Designing a minibinder against a Mycenaceae acyl-CoA-binding protein

The starting design is an 89-residue helical minibinder, and its target is an acyl-CoA-binding protein from Mycenaceae, or possibly one domain of it.

Target sequence: MAKEKFEAATEIAKNLPRHASLKRSGDDALYLYGYYMQATAGDNNTPRPGASLKAKWDAWNSAKGTPKEKACTMYVERVVKILTAAGDPESKRYLAQIEAAK

Starting binder: MSILEKLDALIEELEEIKAEGSSDANREAFQALIDYEPLLEELIEVFEEHGAPEKGEELFDDLLASFDVEDYIEVFKAFHEAAEEVLNQ

The two are predicted to dock like this:
Amino acid sequence: MAKEKFEAATEIAKNLPRHASLKRSGDDALYLYGYYMQATAGDNNTPRPGASLKAKWDAWNSAKGTPKEKACTMYVERVVKILTAAGDPESKRYLAQIEAAK
Amino acid sequence: MSILEKLDALIEELEEIKAEGSSDANREAFQALIDYEPLLEELIEVFEEHGAPEKGEELFDDLLASFDVEDYIEVFKAFHEAAEEVLNQ
């Protein structure tokens, strides 16, 4: 089960919102948001909002139907991908934290 | 209500959601954003009208990157600070 890895990845993502690899890509931010919401809240059942929130809503809605355990996996794999691509010493330390989580 | 008073109200609602700690907190937080969508539109206009569209874009990018109620609270506190600054010029 990826619950412990999901919690580790979430904590890492929250600690680096403005200055880490996660902040630099809007596509990555939206992908992570969509699967975070799918993992923690399940399917999006809300009406689509206007322009200010449309992107976040669309990201969550495109994860609709994904089982919560798989949504956790999708989230963790994307965080690992982002950190691997960044490749700096701090990102490598975060990767080790995720891999060690149990 | 002024834009600053609306921001205070949204922040208070988000803090109440966080304090409850419900398993539905993330769904409730997103619903609060939807309920306050007219405020988000007003904020865009305020920054544009006061010559600070880049500041508005920065804060909306931060909102885009936010995951949960704790992130939203920090972002909307930043909105409040920035809106107060441009309105006091």
């Amino acid at each position: 089960m990826a619950k412990e890895k999901f919690e580790a990845a979430t904590e890492i993502a929250k600690n680096l919102p403005r200055h880490a690899s996660l902040k630099r890509s809007g596509d990555d931010a939206l992908y992570l948001y969509g699967y975070y919401m799918q993992a923690t809240a399940g399917d999006n059942n809300t009406p689509r909002p206007g322009a200010s929130l449309k992107a976040k809503w669309d990201a969550w809605n495109s994860a609709k139907g994904t089982p919560k355990e798989k949504a956790c996996t999708m989230y963790v794999e994307r965080v690992v991908k982002i950190l691997t691509a960044a490749g700096d010493p701090e990102s490598k330390r975060y990767l080790a934290q995720i891999e060690a989580a149990k | 209500m002024s834009i600053l008073e609306k921001l205070d109200a949204l922040i208070e609602e988000l803090e109440e959601i966080k304090a409850e700690g419900s398993s539905d907190a993330n769904r409730e937080a997103f619903q609060a954003l939807i309920d306050y969508e007219p405020l988000l539109e007003e904020l865009i206009e305020v920054f544009e009208e006061h010559g600070a569209p880049e500041k508005g874009e920065e804060l909306f990018d931060d909102l885009l990157a936010s995951f949960d109620v704790e992130d939203y609270i920090e972002v909307f506190k930043a909105f409040h600070e920035a809106a107060e600054e441009v309105l006091n010029q």

The binder's second helix runs along the target, with N26 beside target Y36 and T40, R27 at the backbone of target A41 and D43, and F30 among target Y33, W57 and W60. Farther along, binder L33, E37 and L40 meet the target loop from P49 to L53. The end of the third helix and the following loop offer backbone hydrogen bonds to target K56, while binder F67, D68 and Y72 lie near target Y36, K14 and Y33, respectively.

All structures and effects on binding come from a computer model's assessment of the interface, not from experiment. Each variant changes the best binder so far, called the template, and is compared with it.

1. What follows from L to M at position 33, I to M at 34 and E to M at 70? Prediction: The modelled interface is essentially unchanged, and the template stays. In the second helix, M33 touches target L53 as leucine did, and M34 settles against target T46, P47, P49 and L53 where isoleucine only grazed the loop. M70 gives up a faint contact with target K14. Touching more of the target does not necessarily improve a design.

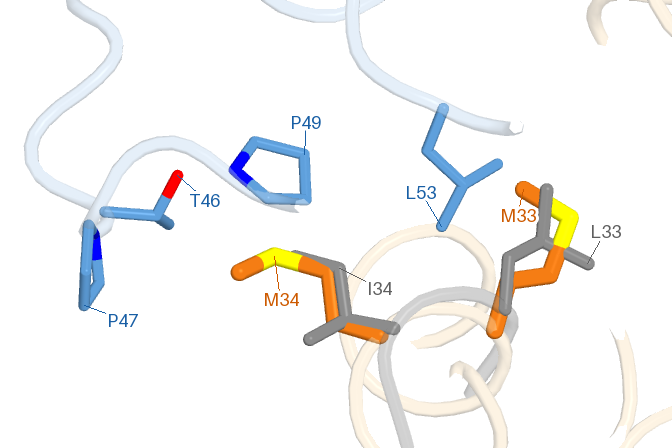
The changes to M at positions 33 and 34 near target T46, P47, P49 and L53, with old side chains gray, new ones orange and target residues blue. Here and below, any dashes link polar atoms that lie close in one sampled model; the discussion ignores those that don't recur across predictions.

2. How does L to Q at position 63, in the third helix, fare? Prediction: The change is computed to be unfavorable. Glutamine keeps the backbone hydrogen bond to target K56 and adds one through its side chain. However, binder L64 loses its bond to that lysine and binder Y72 its contact with it, so the new bond may come at its neighbors' expense.

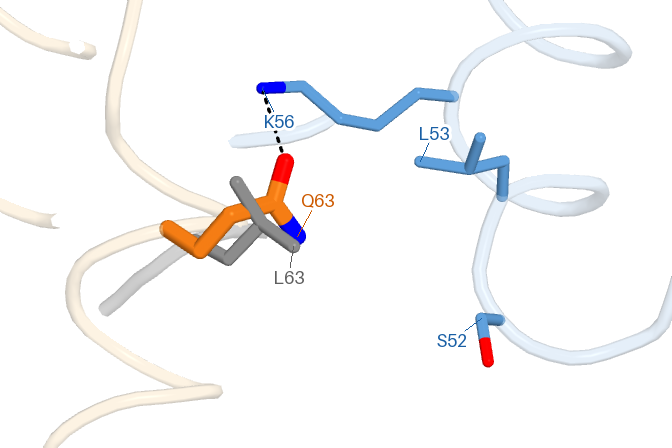
L to Q at position 63, with target S52, L53 and K56.

3. What about A to L at position 65, F to Y at 67 and Y to W at 72? Prediction: The modelled interface deteriorates. L65, like alanine, only brushes target A29. The ring at 67 keeps target L32 but trades A13 and Y36 for Y33. W72 lies against target Y33 and K56 without tyrosine's hydrogen bond to Y33. Either aromatic change could be responsible.

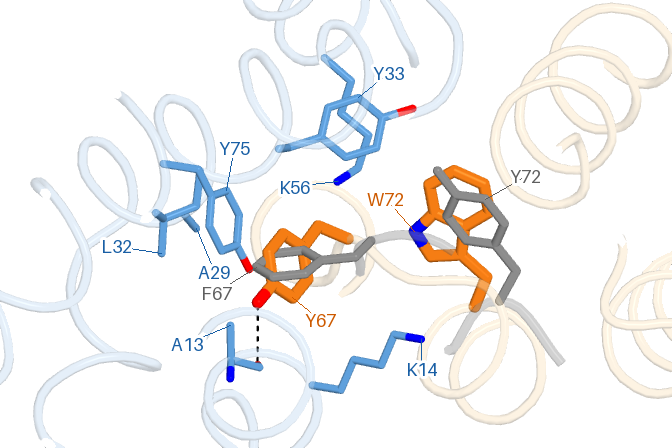
F to Y at position 67 and Y to W at 72, with target A13, L32, Y33 and K56.

4. What is the effect of N to K at position 26? Prediction: Lysine is computed to be unfavorable. Asparagine hydrogen-bonds to target Y36 and T40, whereas lysine merely rests against them and M37. Binder D68 also loses its salt bridge to target K14. A short amide, able both to donate and to accept hydrogen bonds, probably suits these hydroxyl groups better.

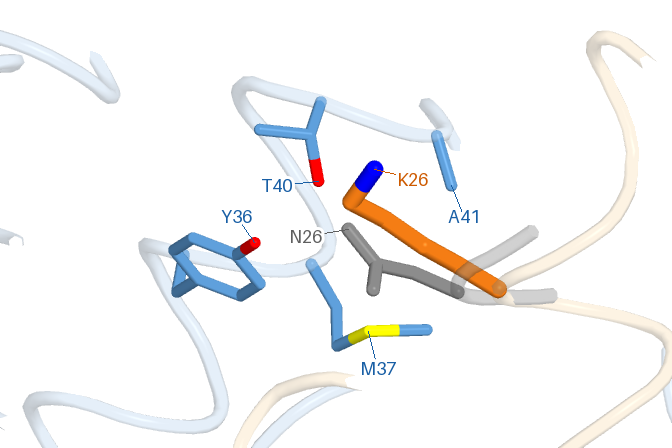
N to K at position 26, with target Y36, M37, T40 and A41.

5. How does the design respond to S to H at position 23? Prediction: The computed effect is about neutral, and the template stays. This loop position hardly reaches target T40 with either side chain, so it appears to lie outside the working interface.

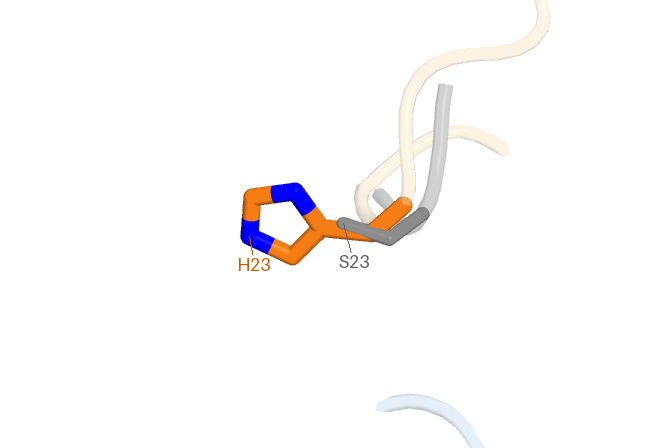
S to H at position 23, with no target residue near enough to draw.

6. What comes of D to M at position 71, in the fourth helix? Prediction: The modelled interface improves greatly, and this variant becomes the template. Aspartate only skims target K14, while methionine lies against it. Lysine has a long hydrocarbon stem beneath its charge, which a flexible nonpolar side chain can plausibly cover. Elsewhere, binder E37 leaves target P49 for S52 and L53, and binder L64 gains target A29, so better overall seating may contribute.

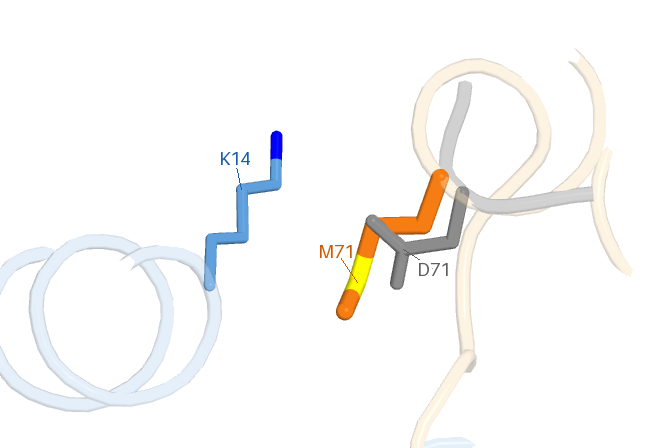
D to M at position 71, with target K14.

7. What does Y to W at position 72 do on its own? Prediction: It is computed to be strongly unfavorable. In this template tyrosine rests against target K56, but tryptophan contacts target Y33 instead. Binder E37 and L64 also lose their new contacts with target L53 and A29. The larger ring seems to disturb the fit, and may have contributed to the result of variant 3.

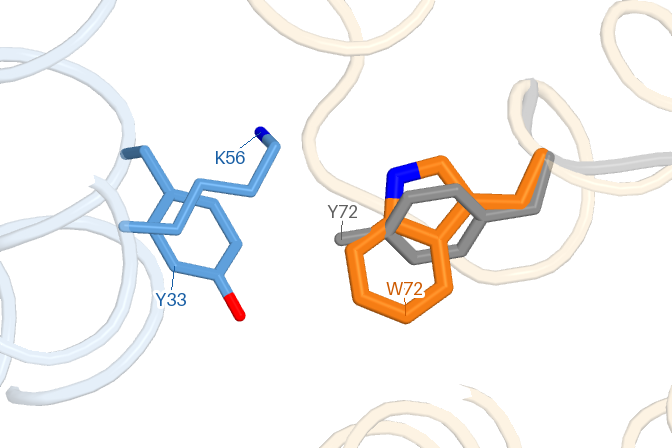
Y to W at position 72, with target Y33 and K56.

8. Where do A to T at position 29, E to D at 41 and F to L at 67 lead? Prediction: The modelled interface improves, and all three changes enter the template. Position 29 has no lasting target contact before or after, and D41 preserves glutamate's hydrogen bond to target S52. Leucine at 67 keeps target Y33 and Y36 but releases T10, A13 and K14. Binder E70 loses a salt bridge to target K14, while binder Y72 gains a hydrogen bond to target K56. A smaller residue at 67 may let its neighbors settle, though no change can be credited separately.

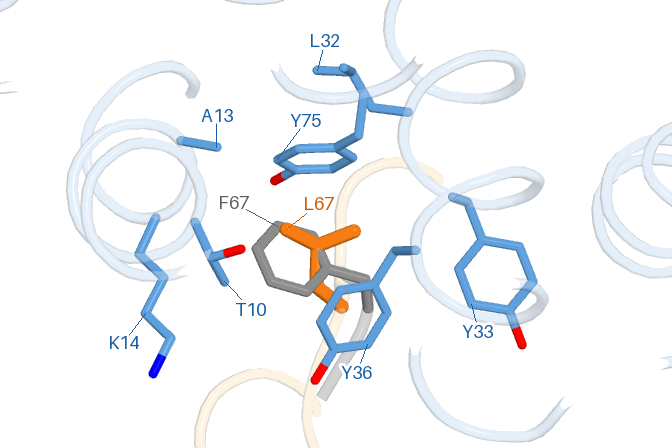
F to L at position 67, with target T10, A13, K14, Y33 and Y36.

9. What happens with D to L at position 68, Y to V at 72 and E to D at 74? Prediction: The modelled interface deteriorates sharply, and no reliable binding arrangement emerges. In the template, D68 and E74 form salt bridges with target K14 and R18, and Y72 bonds to target K56. Removing one charge, shortening the other's reach and deleting the ring could each weaken the predicted hold on these basic residues.

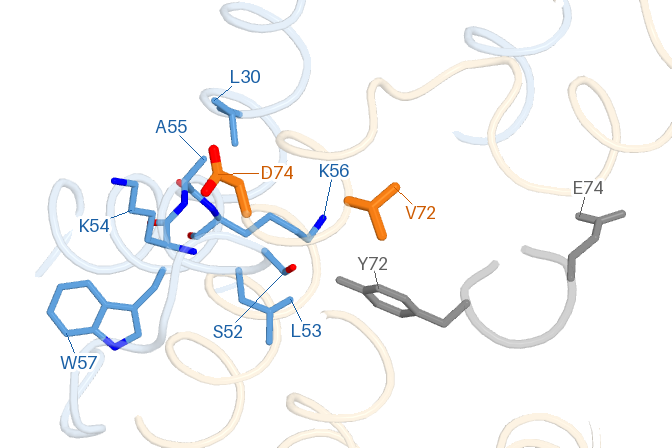
Y to V at position 72 and E to D at 74, overlaid on the template's pose, with target L53, K56 and W57.

10. How does R to E at position 27 compare? Prediction: The charge reversal is computed to be unfavorable. Arginine hydrogen-bonds to the backbone of target A41 and D43 and leans on A41 and W60, whereas glutamate makes only glancing contacts. It is shorter and cannot donate hydrogen bonds to backbone carbonyls, which probably explains the loss.

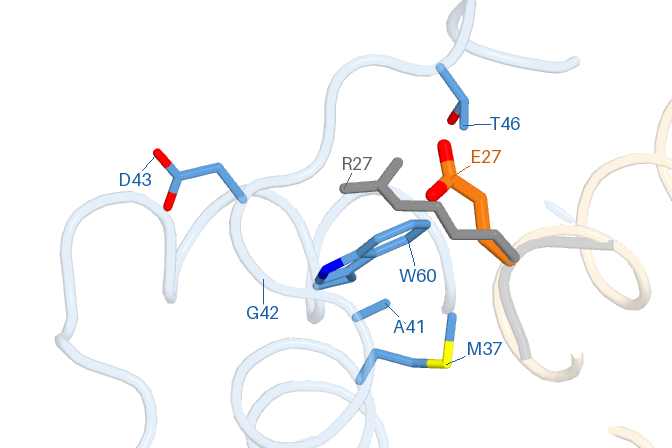
R to E at position 27, with target A41, G42, D43 and W60.

11. What results from F to L at position 30, L to K at 40 and L to W at 63? Prediction: Together they are computed to be unfavorable. Phenylalanine touches target Y33, W57 and W60, but leucine retains only W60. K40 exchanges contact with target S52 and L53 for a hydrogen bond to S52, and binder D41 loses its own. W63 adds contact with target L53 and K56. The emptier aromatic pocket is a plausible cause, though it is not tested alone.

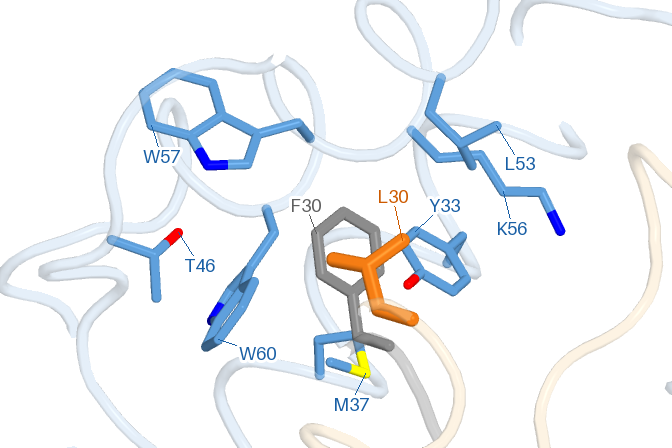
F to L at position 30, with target Y33, W57 and W60.

12. What is the outcome of L to Y at position 33, I to F at 34 and L to F at 67? Prediction: The modelled interface deteriorates markedly. Y33 and F34 reach the same target loop residues as their predecessors, and F67 regains target T10, A13 and K14. Meanwhile binder E37 shifts from target G50 to A51, and binder L40 loses target L53. The added rings may crowd the interface, but the contacts do not single one out.

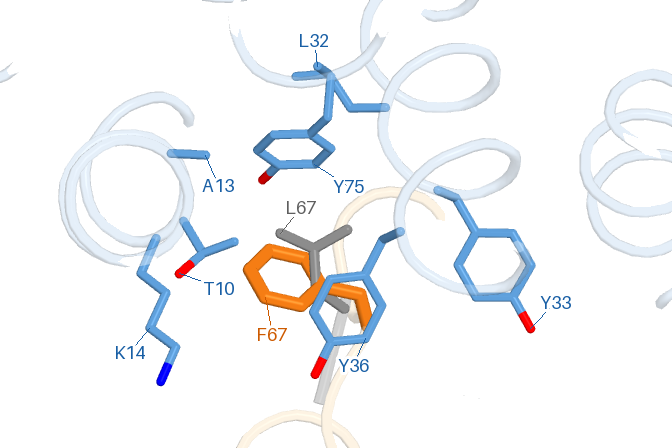
L to F at position 67, with target T10, A13, K14, Y33 and Y36.

13. How do R to V at position 27, D to Q at 68 and E to Y at 74 fare? Prediction: The combination is computed to be highly unfavorable. Valine keeps only target W60, without arginine's backbone bonds. Q68 replaces the salt bridge to target K14 with a hydrogen bond and touches target Y36, while Y74 loses target R18 and finds no stable partner. Binder E70 picks up a salt bridge to K14, apparently too little to compensate.

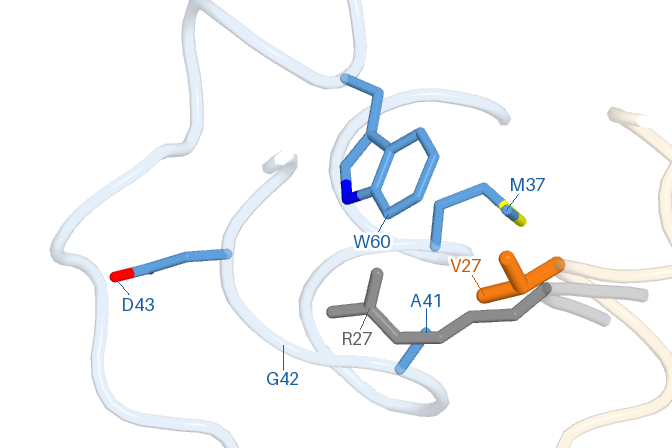
R to V at position 27, with target A41, D43 and W60.

14. What follows from F to P at position 30, D to S at 68 and M to I at 71? Prediction: The modelled interface deteriorates severely, leaving the binder without a dependable placement. Proline removes the ring that meets target Y33, W57 and W60, and may distort the second helix. The other changes alter the salt bridge and nonpolar contact at target K14. Their separate effects cannot be resolved.

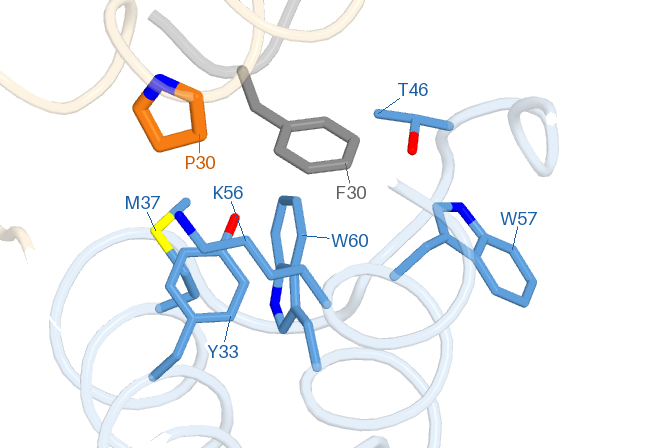
F to P at position 30, with target Y33, W57 and W60.

15. What about L to R at position 40, L to Q at 63 and L to F at 64? Prediction: These changes are computed to be very unfavorable. R40 loses target L53 and scarcely reaches S52. Q63 and F64 keep their backbone bonds to target K56, and F64 still meets target A29 and L30. However, binder D41 loses its bond to target S52, and binder Y72 no longer lies against K56. Glutamine at 63 was already unfavorable alone and may share the responsibility.

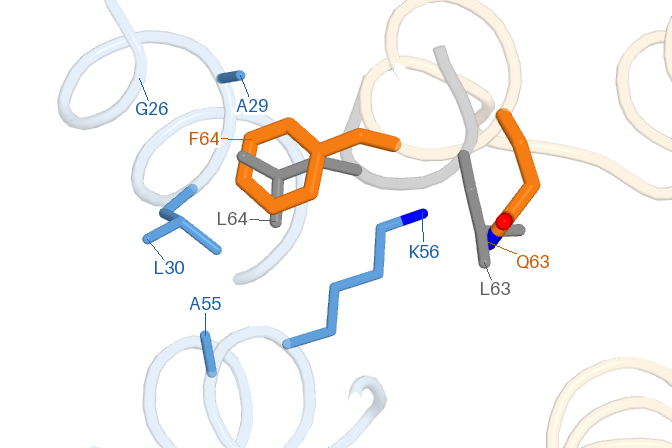
L to Q at position 63 and L to F at 64, with target A29, L30 and K56.

16. What do R to A at position 27, L to R at 40 and L to M at 67 produce? Prediction: The modelled interface deteriorates. Alanine cannot supply arginine's bonds to the backbone of target A41 and D43. R40 keeps target S52 but loses L53, and M67 keeps target Y36 while swapping Y33 for Y75. Binder E37 and D41 also let go of target G50 and S52, respectively. The result fits a role for R27 without isolating it.

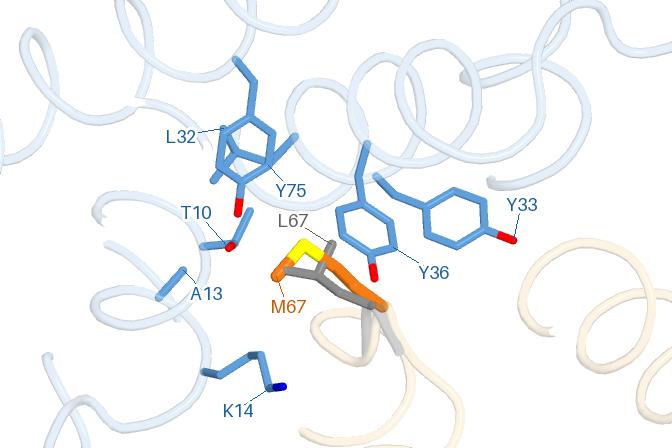
L to M at position 67, with target Y33, Y36 and Y75.

17. How does the design respond to E to S at position 37, L to I at 67 and M to E at 71? Prediction: The computed effect is strongly unfavorable. Serine loses glutamate's bond to the backbone of target G50 and its contact with L53, and binder I34 and D41 also disengage from that loop. I67 keeps leucine's partners, target Y33 and Y36. E71 only grazes target K14 despite its opposite charge, as aspartate did, which supports the idea that nonpolar contact matters here.

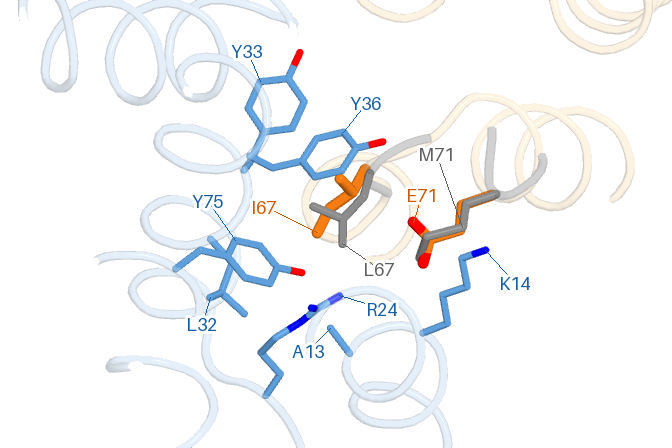
L to I at position 67 and M to E at 71, with target K14, Y33 and Y36.

18. What is the effect of L to F at position 40? Prediction: The modelled interface is about the same, and the template stays. Phenylalanine covers target S52 and L53 just as leucine does. This spot seems to accept either hydrophobic shape, whereas lysine and arginine both lost contact with L53.

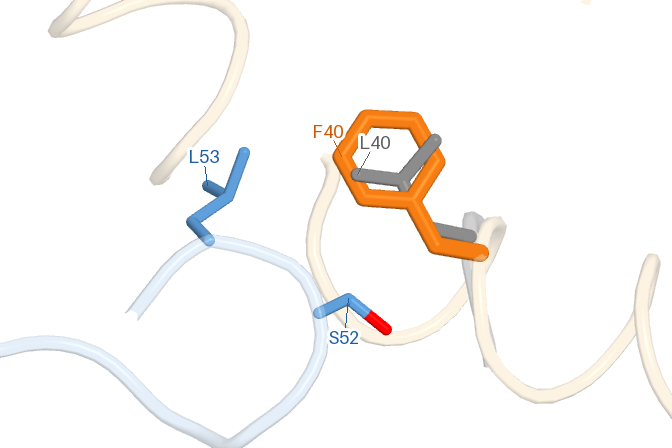
L to F at position 40, with target S52 and L53.

The best design overall is variant 8, which carries A to T at position 29, E to D at 41, F to L at 67 and D to M at 71. Its interface is predicted with confidence and is computed to be far more favorable than the starting one.

Final binder: MSILEKLDALIEELEEIKAEGSSDANRETFQALIDYEPLLDELIEVFEEHGAPEKGEELFDDLLASLDVEMYIEVFKAFHEAAEEVLNQ

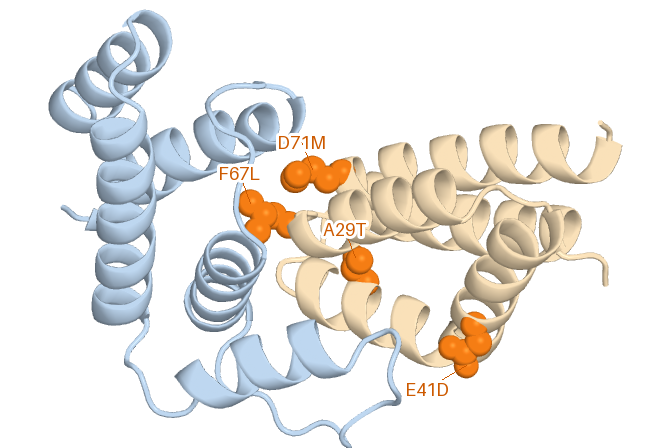
The final complex, with the target pale blue, the binder pale orange and side chains that differ from the start as orange spheres.

Along the binder's second helix, the predictions favor a short amide at 26 for target Y36 and T40, and arginine at 27 for the backbone of target A41 and D43. Combined changes also suggest keeping an aromatic ring at 30 among target Y33, W57 and W60. The target loop from P49 to L53 appears to suit aliphatic residues at 33 and 34, glutamate at 37, leucine or phenylalanine at 40, and a hydrogen-bonding partner for S52 at 41.

On the other side of the interface, the clearest predicted gain is methionine at 71 against target K14. The predictions also favor tyrosine at 72 beside target K56, with the backbone bonds from binder positions 63, 64 and 66 intact. Leucine at 67 against target Y33 and Y36, and acids at 68 and 74 for target K14 and R18, are supported only through combined changes. They argue against lysine at 26, glutamate at 27, glutamine at 63, an acid at 71 and tryptophan at 72, and less directly against proline at 30, a positive charge at 40 and several added rings at once.